# Reading an antibody interface on an Enterococcus glutaredoxin-domain protein

An isoleucine juts from the start of a helix on our target, a glutaredoxin domain-containing protein from Enterococcus. Lysines and a leucine follow it along the helix, and loops lie alongside, so an antibody Fv meets a mixture of greasy surface and positive charge.

Target sequence: MITLYCKTNCIQCKKTKLFLDAHRIPYIEKNIEEKEEFREEVKLYGFQSVPVLIPNASTGLNPWFGFHADELRKLKQK

Starting Fv: VH: QITLKESGPTLVKPTQTLTLTCTFSGFSLSTPGLEVSWIRQPPGKALEWLASIWGDDFKSYNPSLKSRLTVTKDTSKNQVVLTMTNMDPVDTATYYCARSEYGGFDYWGQGTLVTVSS VL: DIQMTQSPSSLSTSVGDRVTITCRASQDIGNNLAWYQQKPGKAPKLLIYDATSLESGVASRFSGSGSGTDFTFTISSLQPEDVATYFCQQTDYYPVTFGQGTKLEIK

Predicted starting complex, target first:
């Protein structure tokens, strides 16, 4: 299951969600403004800002931050 | 070839409503990840973002101007329309429409100077 | 709202010199920063996106660096055609905000 960390009024978060939704890629959304726990999880992954995407373990991909269409395309099923 | 072009009046009286049309080609604003925005630049001053509209029809407005702005699109005509009410001389600026797909506005129209004067 | 503070406001230097312009965001924006060139009477031209990525067709003498709040734009060897005003823009949050610009001139 993909996890996407986000916050409100975040342009890159919207772009990432739009890509995932358009390609029917399921994800769990965690808004870092709702729980301090979510903000701490982002820091534990080594990031300072959102969006942060945690890929499915099966992909072998590392987490990233920002909107990256090239990384997102790797999440599509074969 | 991607192009955008602004059209509308170049002179507007105070209190009137400005309507500007952005006509574009080379892409369609039916793609959810594409964004067209209106941005203005008063003479000699910084750029100011006004409004955005996305392929999925999501809209966002500059909160300082929100009550005066409306943005709409017509995807069959490749047009985005900005309406700005209650114009004032401080609104004199060059008005641009610009496109974004990846971080930043990669294509801009040439801009249209709108002068607000009695 | 995220304020973008750009310095210097103007710069005069010689052809072949290295040019450095800085931009500071009032809060952490990650790598969500773009740099633009604008010549008089013309629309801005995107040079750098995502803080460090060169836009297609842009000369390799232009570069960007930084993340978080502090960003740098560099021209490695100034050319005559680089005379322009340069802006940063944060691409992270609405409302979208721009730096005030740096006017670059040749001595």
């Amino acid at each position: 299951m993909i996890t996407l960390y986000c916050k409100t009024n975040c342009i890159q978060c919207k772009k990432t969600k739009l890509f995932l939704d358009a390609h029917r890629i399921p994800y769990i959304e965690k808004n870092i403004e709702e729980k301090e726990e979510f903000r701490e999880e982002v820091k534990l992954y080594g990031f300072q800002s959102v969006p942060v995407l945690i890929p499915n373990a099966s992909t072998g991909l590392n987490p990233w931050f920002g909107f990256h269409a090239d990384e997102l395309r790797k999440l599509k099923q074969k | 070839q991607i192009t955008l072009k602004e059209s509308g009046p170049t002179l507007v009286k105070p209190t009137q409503t400005l309507t500007l049309t952005c006509t574009f080609s080379g892409f369609s604003l039916s793609t959810p990840g594409l964004e067209v925005s209106w941005i203005r630049q008063p003479p000699g001053k910084a750029l100011e973002w006004l409004a955005s509209i996305w392929g999925d029809d999501f809209k966002s407005y500059n909160p300082s101007l929100k009550s005066r702005l409306t943005v709409t699109k017509d995807t069959s005509k490749n047009q985005v329309v900005l309406t700005m009410t209650n114009m004032d001389p401080v609104d004199t600026a060059t008005y641009y429409c610009a496109r974004s797909e990846y971080g930043g506005f990669d294509y801009w129209g040439q801009g249209t100077l709108v002068t607000v004067s009695s | 709202d995220i304020q973008m503070t750009q310095s210097p406001s103007s710069l005069s230097t010689s052809v072949g010199d290295r040019v450095t312009i800085t931009c500071r965001a009032s809060q952490d924006i990650g790598n969500n920063l773009a740099w633009y060139q604008q010549k008089p009477g013309k629309a801005p031209k995107l040079l750098i996106y995502d803080a460090t990525s060169l836009e297609s067709g842009v000369a390799s003498r232009f570069s960007g660096s930084g993340s978080g709040t502090d960003f740098t734009f560099t021209i490695s060897s100034l050319q005559p055609e680089d005379v322009a005003t340069y802006f940063c823009q944060q691409t992270d949050y609405y409302p979208v905000t721009f730096g005030q610009g740096t006017k670059l001139e040749i001595k």

Every structure here is predicted, and every change in binding is a model's judgment rather than a measurement. HC and LC mark the antibody's heavy and light chains, residues without a chain label belong to the target, and numbering is sequential along each chain.

At the start, HC Trp54 lies across that isoleucine, Ile11, along with Lys14, Lys15 and Leu18. HC Asp56 forms a salt bridge with Lys14, while the backbone of CDR-L3 hydrogen bonds to the backbone of Asn9 and Ile11. Each variant is built on, and compared with, the best design so far: the incumbent.

## 1. HC Glu35 and LC Gly30

Changing HC glutamate 35 to arginine and LC glycine 30 to proline is likely a setback. HC Glu35, in CDR-H1, has no consistent contact with the target, and LC Gly30, in CDR-L1, only grazes Ser49 and Phe65. The variant cannot be placed reliably on the target, and either the charge reversal or the stiffer backbone could be responsible. The starting design stays.

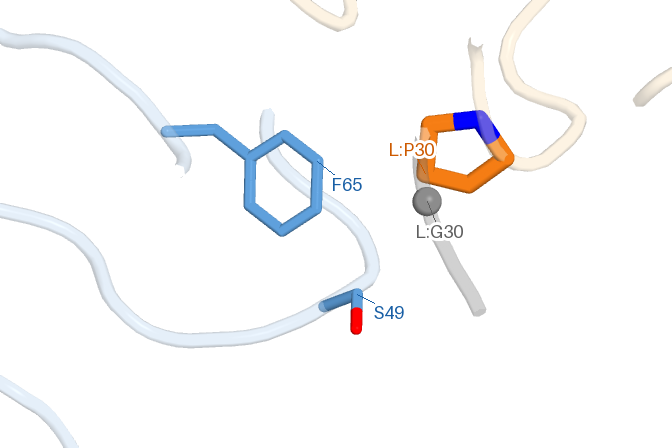
LC glycine 30 to proline, with the old residue in gray, the new one in orange, and target Ser49 and Phe65 in blue. These views use one predicted model apiece and draw its polar contacts as dashes; the discussion ignores those that don't recur across predictions.

## 2. HC Trp54 and HC Ser100

Consider HC tryptophan 54 to aspartate with HC serine 100 to tyrosine: predicted affinity falls below the incumbent's. The pair removes the broad CDR-H2 ring that covers the helix, as well as a CDR-H3 serine that hydrogen bonds to Lys15. No trustworthy complex emerges, and the two effects cannot be separated.

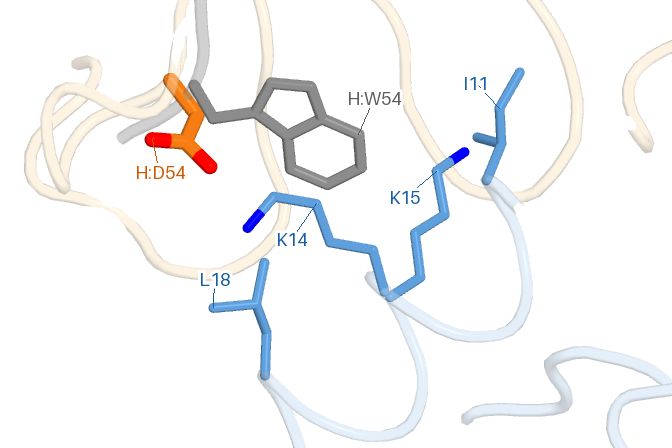
HC tryptophan 54 to aspartate, laid onto the earlier design's pose beside target Ile11, Lys14, Lys15 and Leu18.

## 3. HC Trp54 and LC Asp28

Following HC tryptophan 54 to serine and LC aspartate 28 to glutamine, the target is expected to be bound less well. LC Asp28 only brushes Gln48 and Ser49, so the lost tryptophan packing is the likelier cause. With paired substitutions and an uncertain pose, that remains an inference.

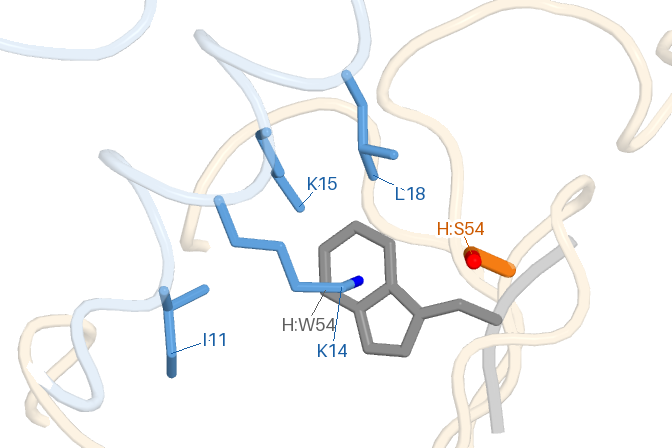
HC tryptophan 54 to serine, with target Ile11, Lys14, Lys15 and Leu18.

## 4. HC Gly33 and LC Tyr93

HC glycine 33 to valine, applied with LC tyrosine 93 to isoleucine, yields a tighter predicted binder. In CDR-H1, valine rests against Leu18, which glycine hardly reaches. In CDR-L3, isoleucine gives up tyrosine's hydrogen bond to Lys7 but packs against both Lys7 and Asn9.

Elsewhere, HC Pro32 meets Leu18 and HC Tyr102 gains a backbone hydrogen bond to Lys15, while LC Asn32 leaves Gln12. Better coverage of the greasy leucine plausibly helps, though neither substitution can claim the credit alone. Both enter the new incumbent.

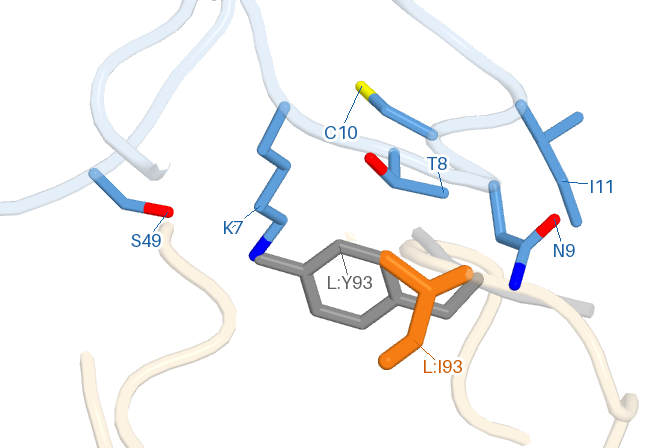
LC tyrosine 93 to isoleucine, with target Lys7 through Ile11 and Ser49.

## 5. HC Ser60

The model's verdict on HC serine 60 to phenylalanine is essentially unaltered binding. The ring reaches Lys14 from a CDR-H2 position that had no steady contact, but HC Val33 slips off Leu18. The gain and loss may cancel, and the incumbent stays.

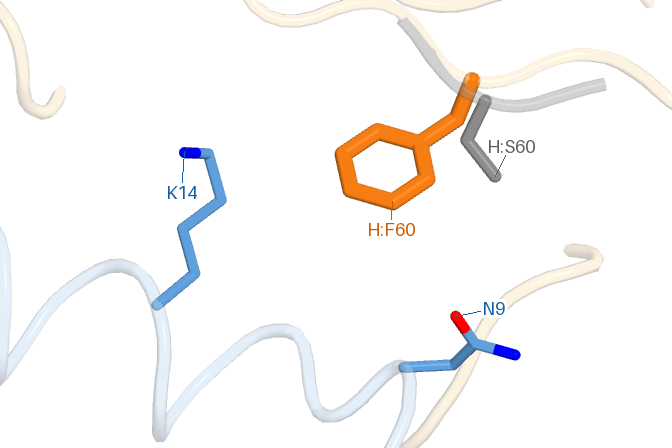
HC serine 60 to phenylalanine, with target Asn9 and Lys14.

## 6. HC Glu101 and LC Ile93

In silico, HC glutamate 101 to leucine with LC isoleucine 93 to valine should leave affinity about the same. HC position 101 keeps its backbone hydrogen bond to Lys15, which may explain its tolerance of a very different side chain. The shorter valine holds Asn9 but lets go of Lys7. Neither substitution is kept.

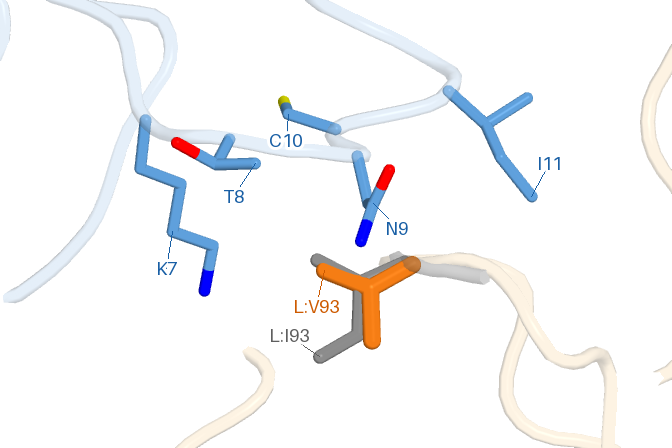
LC isoleucine 93 to valine, with target Lys7 through Ile11.

## 7. LC Gly30

LC glycine 30 to serine is likely a wash. Serine turns a glancing touch on Phe65 into packing, while across the interface HC Val33 loses Leu18. This looks like an even trade, and glycine remains.

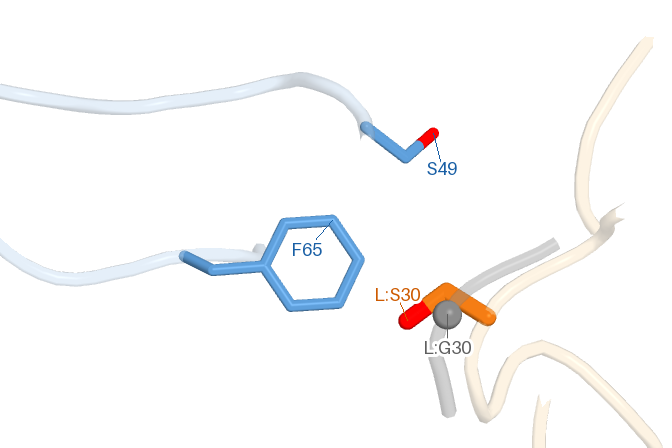
LC glycine 30 to serine, with target Ser49 and Phe65.

## 8. HC Phe58

Take HC phenylalanine 58 to glutamate: computed affinity is neither clearly raised nor lowered. This CDR-H2 side chain still lies against Lys14 and now forms a salt bridge with it. Pairing charges means stripping some water from them, which may offset the attraction. The incumbent is unchanged.

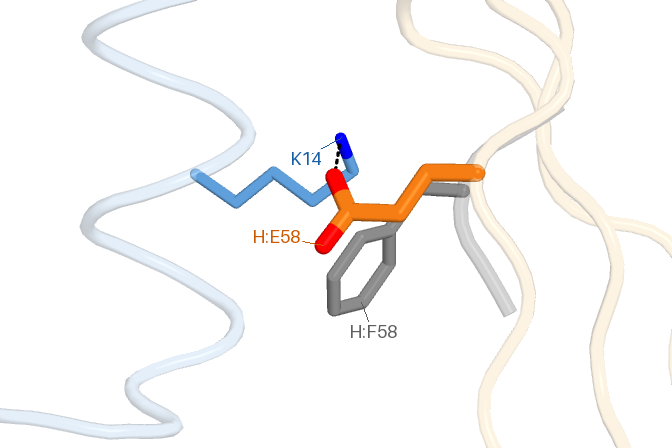
HC phenylalanine 58 to glutamate, with target Lys14.

## 9. LC Tyr94

After LC tyrosine 94 to aspartate, the target is predicted to be bound far worse. The tyrosine packs against Ile11 while its backbone pairs with that of Asn9. With aspartate, the model finds no convincing arrangement. A short, charged side chain is a poor partner for isoleucine, and losing the ring may also unsettle the backbone pairing.

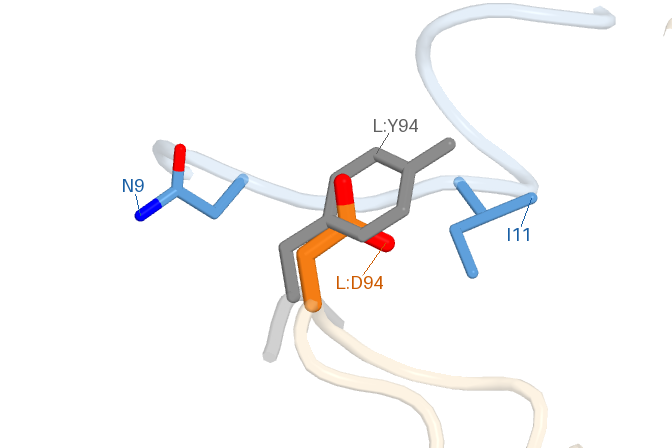
LC tyrosine 94 to aspartate, with target Asn9 and Ile11.

## 10. HC Trp54

HC tryptophan 54 to alanine yields a looser binder in the model. The variant has no dependable pose, but this time the substitution stands alone. A methyl group presumably cannot replace a ring that spans Ile11, Leu18 and the hydrocarbon stems of Lys14 and Lys15.

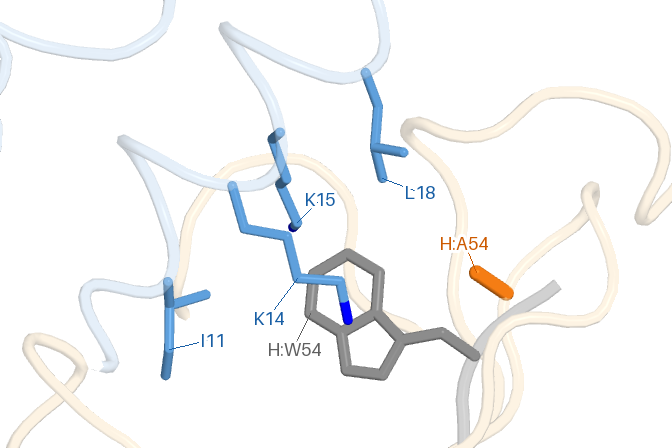
HC tryptophan 54 to alanine, with target Ile11, Lys14, Lys15 and Leu18.

## 11. HC Gly103

For HC glycine 103 to serine, the model reports improved binding. Both residues only skim Gln12 and Lys15, so the contacts do not explain the gain. Serine is less flexible than glycine and might steady CDR-H3. It joins the incumbent.

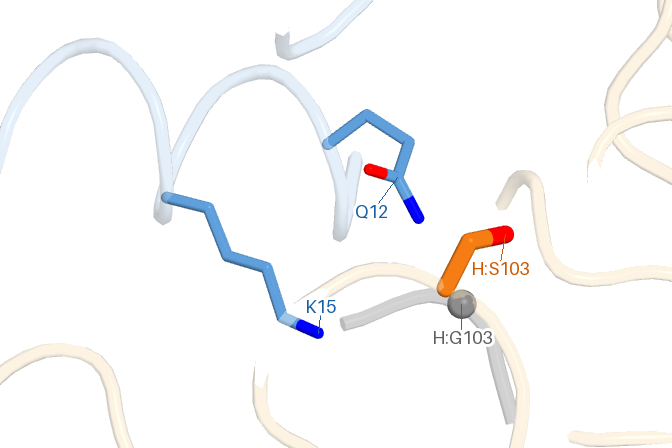
HC glycine 103 to serine, with target Gln12 and Lys15.

## 12. HC Gly55

By computation, HC glycine 55 to serine should raise affinity. Glycine has no regular target contact, and serine only just reaches Leu18. The clearer changes are in neighboring CDR-H1, where HC Pro32 now packs against Ala22 and HC Val33 against Phe67. The benefit may therefore be indirect, through how the loops sit. The serine is carried forward.

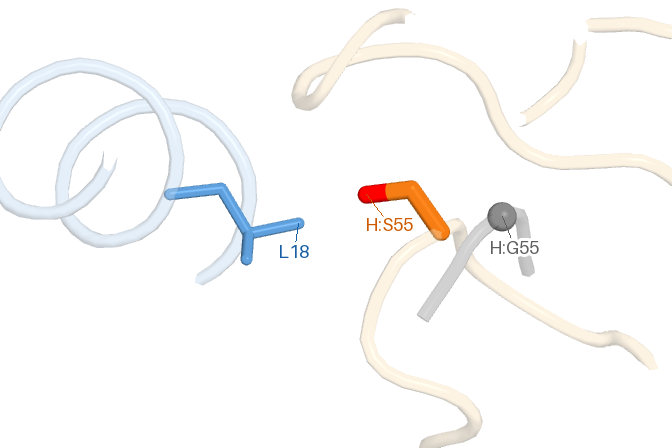
HC glycine 55 to serine, with target Leu18.

## 13. HC Trp54

HC tryptophan 54 to asparagine is likely a major setback. Broad packing over the helix shrinks to a faint touch on Leu18. HC Asp56 loses its salt bridge to Lys14, and LC Thr91 loses the backbone hydrogen bond to Gln12 that it makes in the incumbent. Lys14 finds new partners in HC Glu35 and LC Tyr94, but these apparently cannot make up for the missing ring.

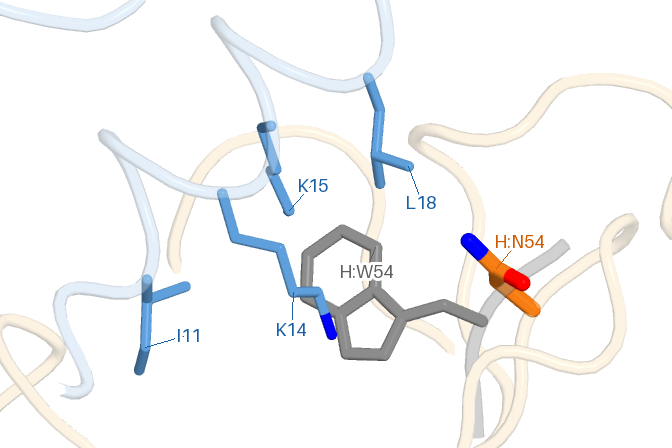
HC tryptophan 54 to asparagine, with target Ile11, Lys14, Lys15 and Leu18.

## 14. LC Gly30

Consider LC glycine 30 to leucine: relative to the incumbent, modelled affinity drops. Leucine settles against Ser49 and Phe65, where glycine now makes no lasting contact, but the bond from LC Thr91 to Gln12 disappears. Since serine is tolerated in an earlier background, the extra bulk may be nudging the light chain out of position.

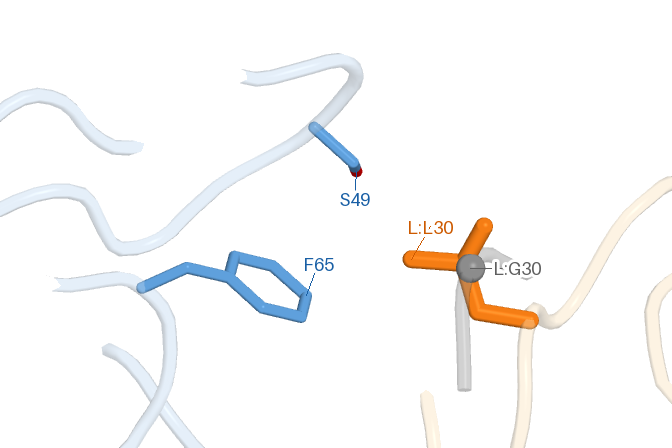
LC glycine 30 to leucine, with target Ser49 and Phe65.

## 15. LC Asp92

Following LC aspartate 92 to leucine, the target is expected to be held far more weakly. The backbone hydrogen bond with Ile11 survives, but the incumbent's salt bridge from this aspartate to Lys7 goes, as does the bond from LC Thr91 to Gln12. The acid probably both answers the lysine's charge and helps position CDR-L3.

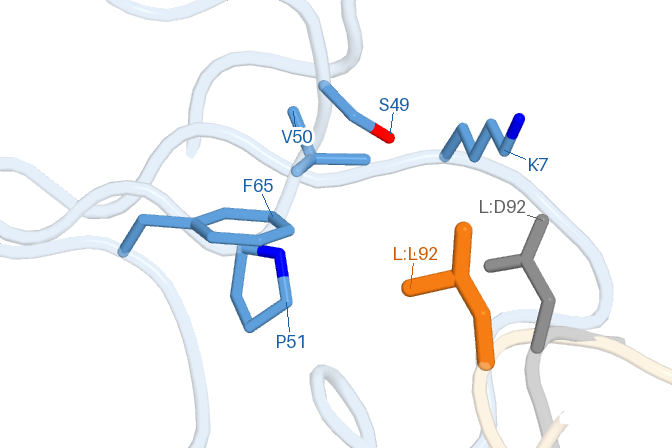
LC aspartate 92 to leucine, with target Lys7, Ser49, Val50, Pro51 and Phe65.

## 16. HC Phe58 and HC Ser60

Together, HC phenylalanine 58 to glutamate and HC serine 60 to phenylalanine yield a tighter predicted binder. The glutamate keeps the packing on Lys14 and adds a salt bridge, while the new phenylalanine merely grazes Asn9. HC Val33 trades Phe67 for Leu18, HC Tyr102 reaches Ala69, and HC Ser103 gains a backbone hydrogen bond to Lys15. Meanwhile, HC Trp54 leaves Ile11 and HC Ser100 loses its bond to Lys15.

Each substitution is neutral alone in variants 5 and 8. They may cooperate, or they may depend on the serines acquired since. Both pass into the incumbent.

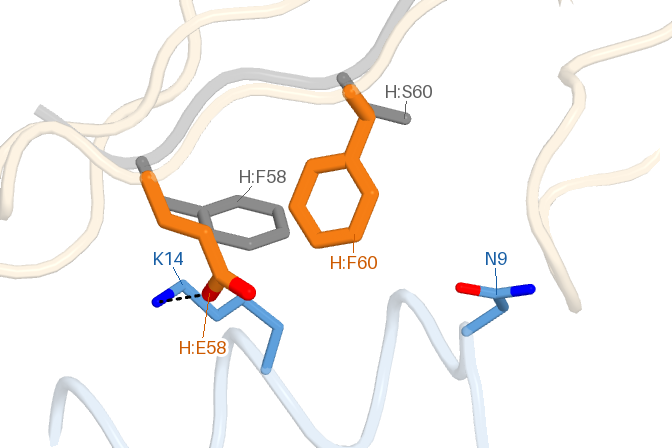
HC phenylalanine 58 to glutamate and HC serine 60 to phenylalanine, with target Asn9 and Lys14.

## 17. HC Ser55 and LC Ile93

For HC serine 55 to tyrosine with LC isoleucine 93 to aspartate, the model returns severely impaired binding. Locally, both look attractive: tyrosine packs against Leu18, and aspartate swaps packing on Lys7 and Asn9 for a salt bridge to Lys7. However, Lys15 loses its contacts with HC Val33 and HC Ser103, even as it regains HC Ser100. Crowding in CDR-H2 or placing an acid beside LC Asp92 could be at fault, and the pair is dropped.

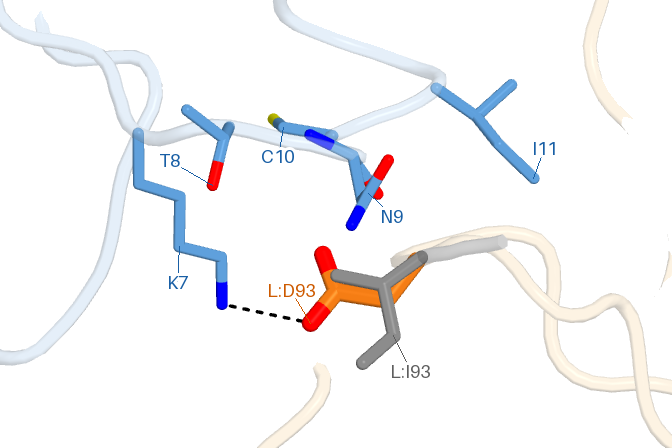
LC isoleucine 93 to aspartate, with target Lys7 through Ile11.

## The resulting design

Variant 16 is the overall best, with a confidently modelled interface and far better predicted binding than the start. It carries HC Val33, HC Ser55, HC Glu58, HC Phe60, HC Ser103 and LC Ile93.

Final Fv: VH: QITLKESGPTLVKPTQTLTLTCTFSGFSLSTPVLEVSWIRQPPGKALEWLASIWSDDEKFYNPSLKSRLTVTKDTSKNQVVLTMTNMDPVDTATYYCARSEYSGFDYWGQGTLVTVSS VL: DIQMTQSPSSLSTSVGDRVTITCRASQDIGNNLAWYQQKPGKAPKLLIYDATSLESGVASRFSGSGSGTDFTFTISSLQPEDVATYFCQQTDIYPVTFGQGTKLEIK

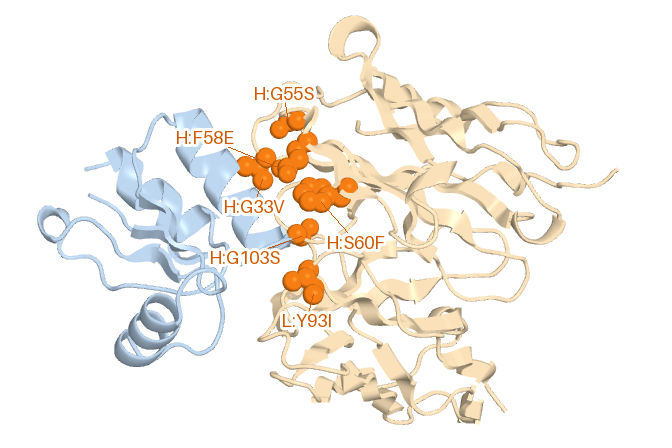
The whole final complex, with the target in pale blue, the binder in pale orange, and side chains that differ from the start as orange spheres.

## What this target wants

Along the helix, the predictions favor nonpolar cover bordered by acids. Tryptophan at HC 54 lies over Lys14, Lys15 and Leu18, and every variant that replaces it fares worse. In the best design, the compact HC Val33 covers Lys15, Leu18 and Phe19, with HC Pro32 on Ala22 and HC Tyr102 on Phe67 and Ala69. HC Asp56 and HC Glu58 pair with Lys14, although the glutamate's gain appears only in the variant that also adds HC Phe60. Serine is favored over glycine at HC 55 and HC 103.

At the loop leading into the helix, the predictions favor an acid at LC 92 for Lys7 and tyrosine at LC 94 for Ile11, with the CDR-L3 backbone bonds to Asn9, Ile11 and Gln12 intact. A branched nonpolar side chain appears to suit LC 93, though it is never tested alone.

They disfavor small or polar replacements at HC 54, aspartate at LC 94, loss of the charge at LC 92, and bulk at LC 30. Tyrosine at HC 55 combined with aspartate at LC 93 is also best avoided. On this surface, a new contact has to be weighed against whatever it dislodges, particularly around Gln12 and Lys15.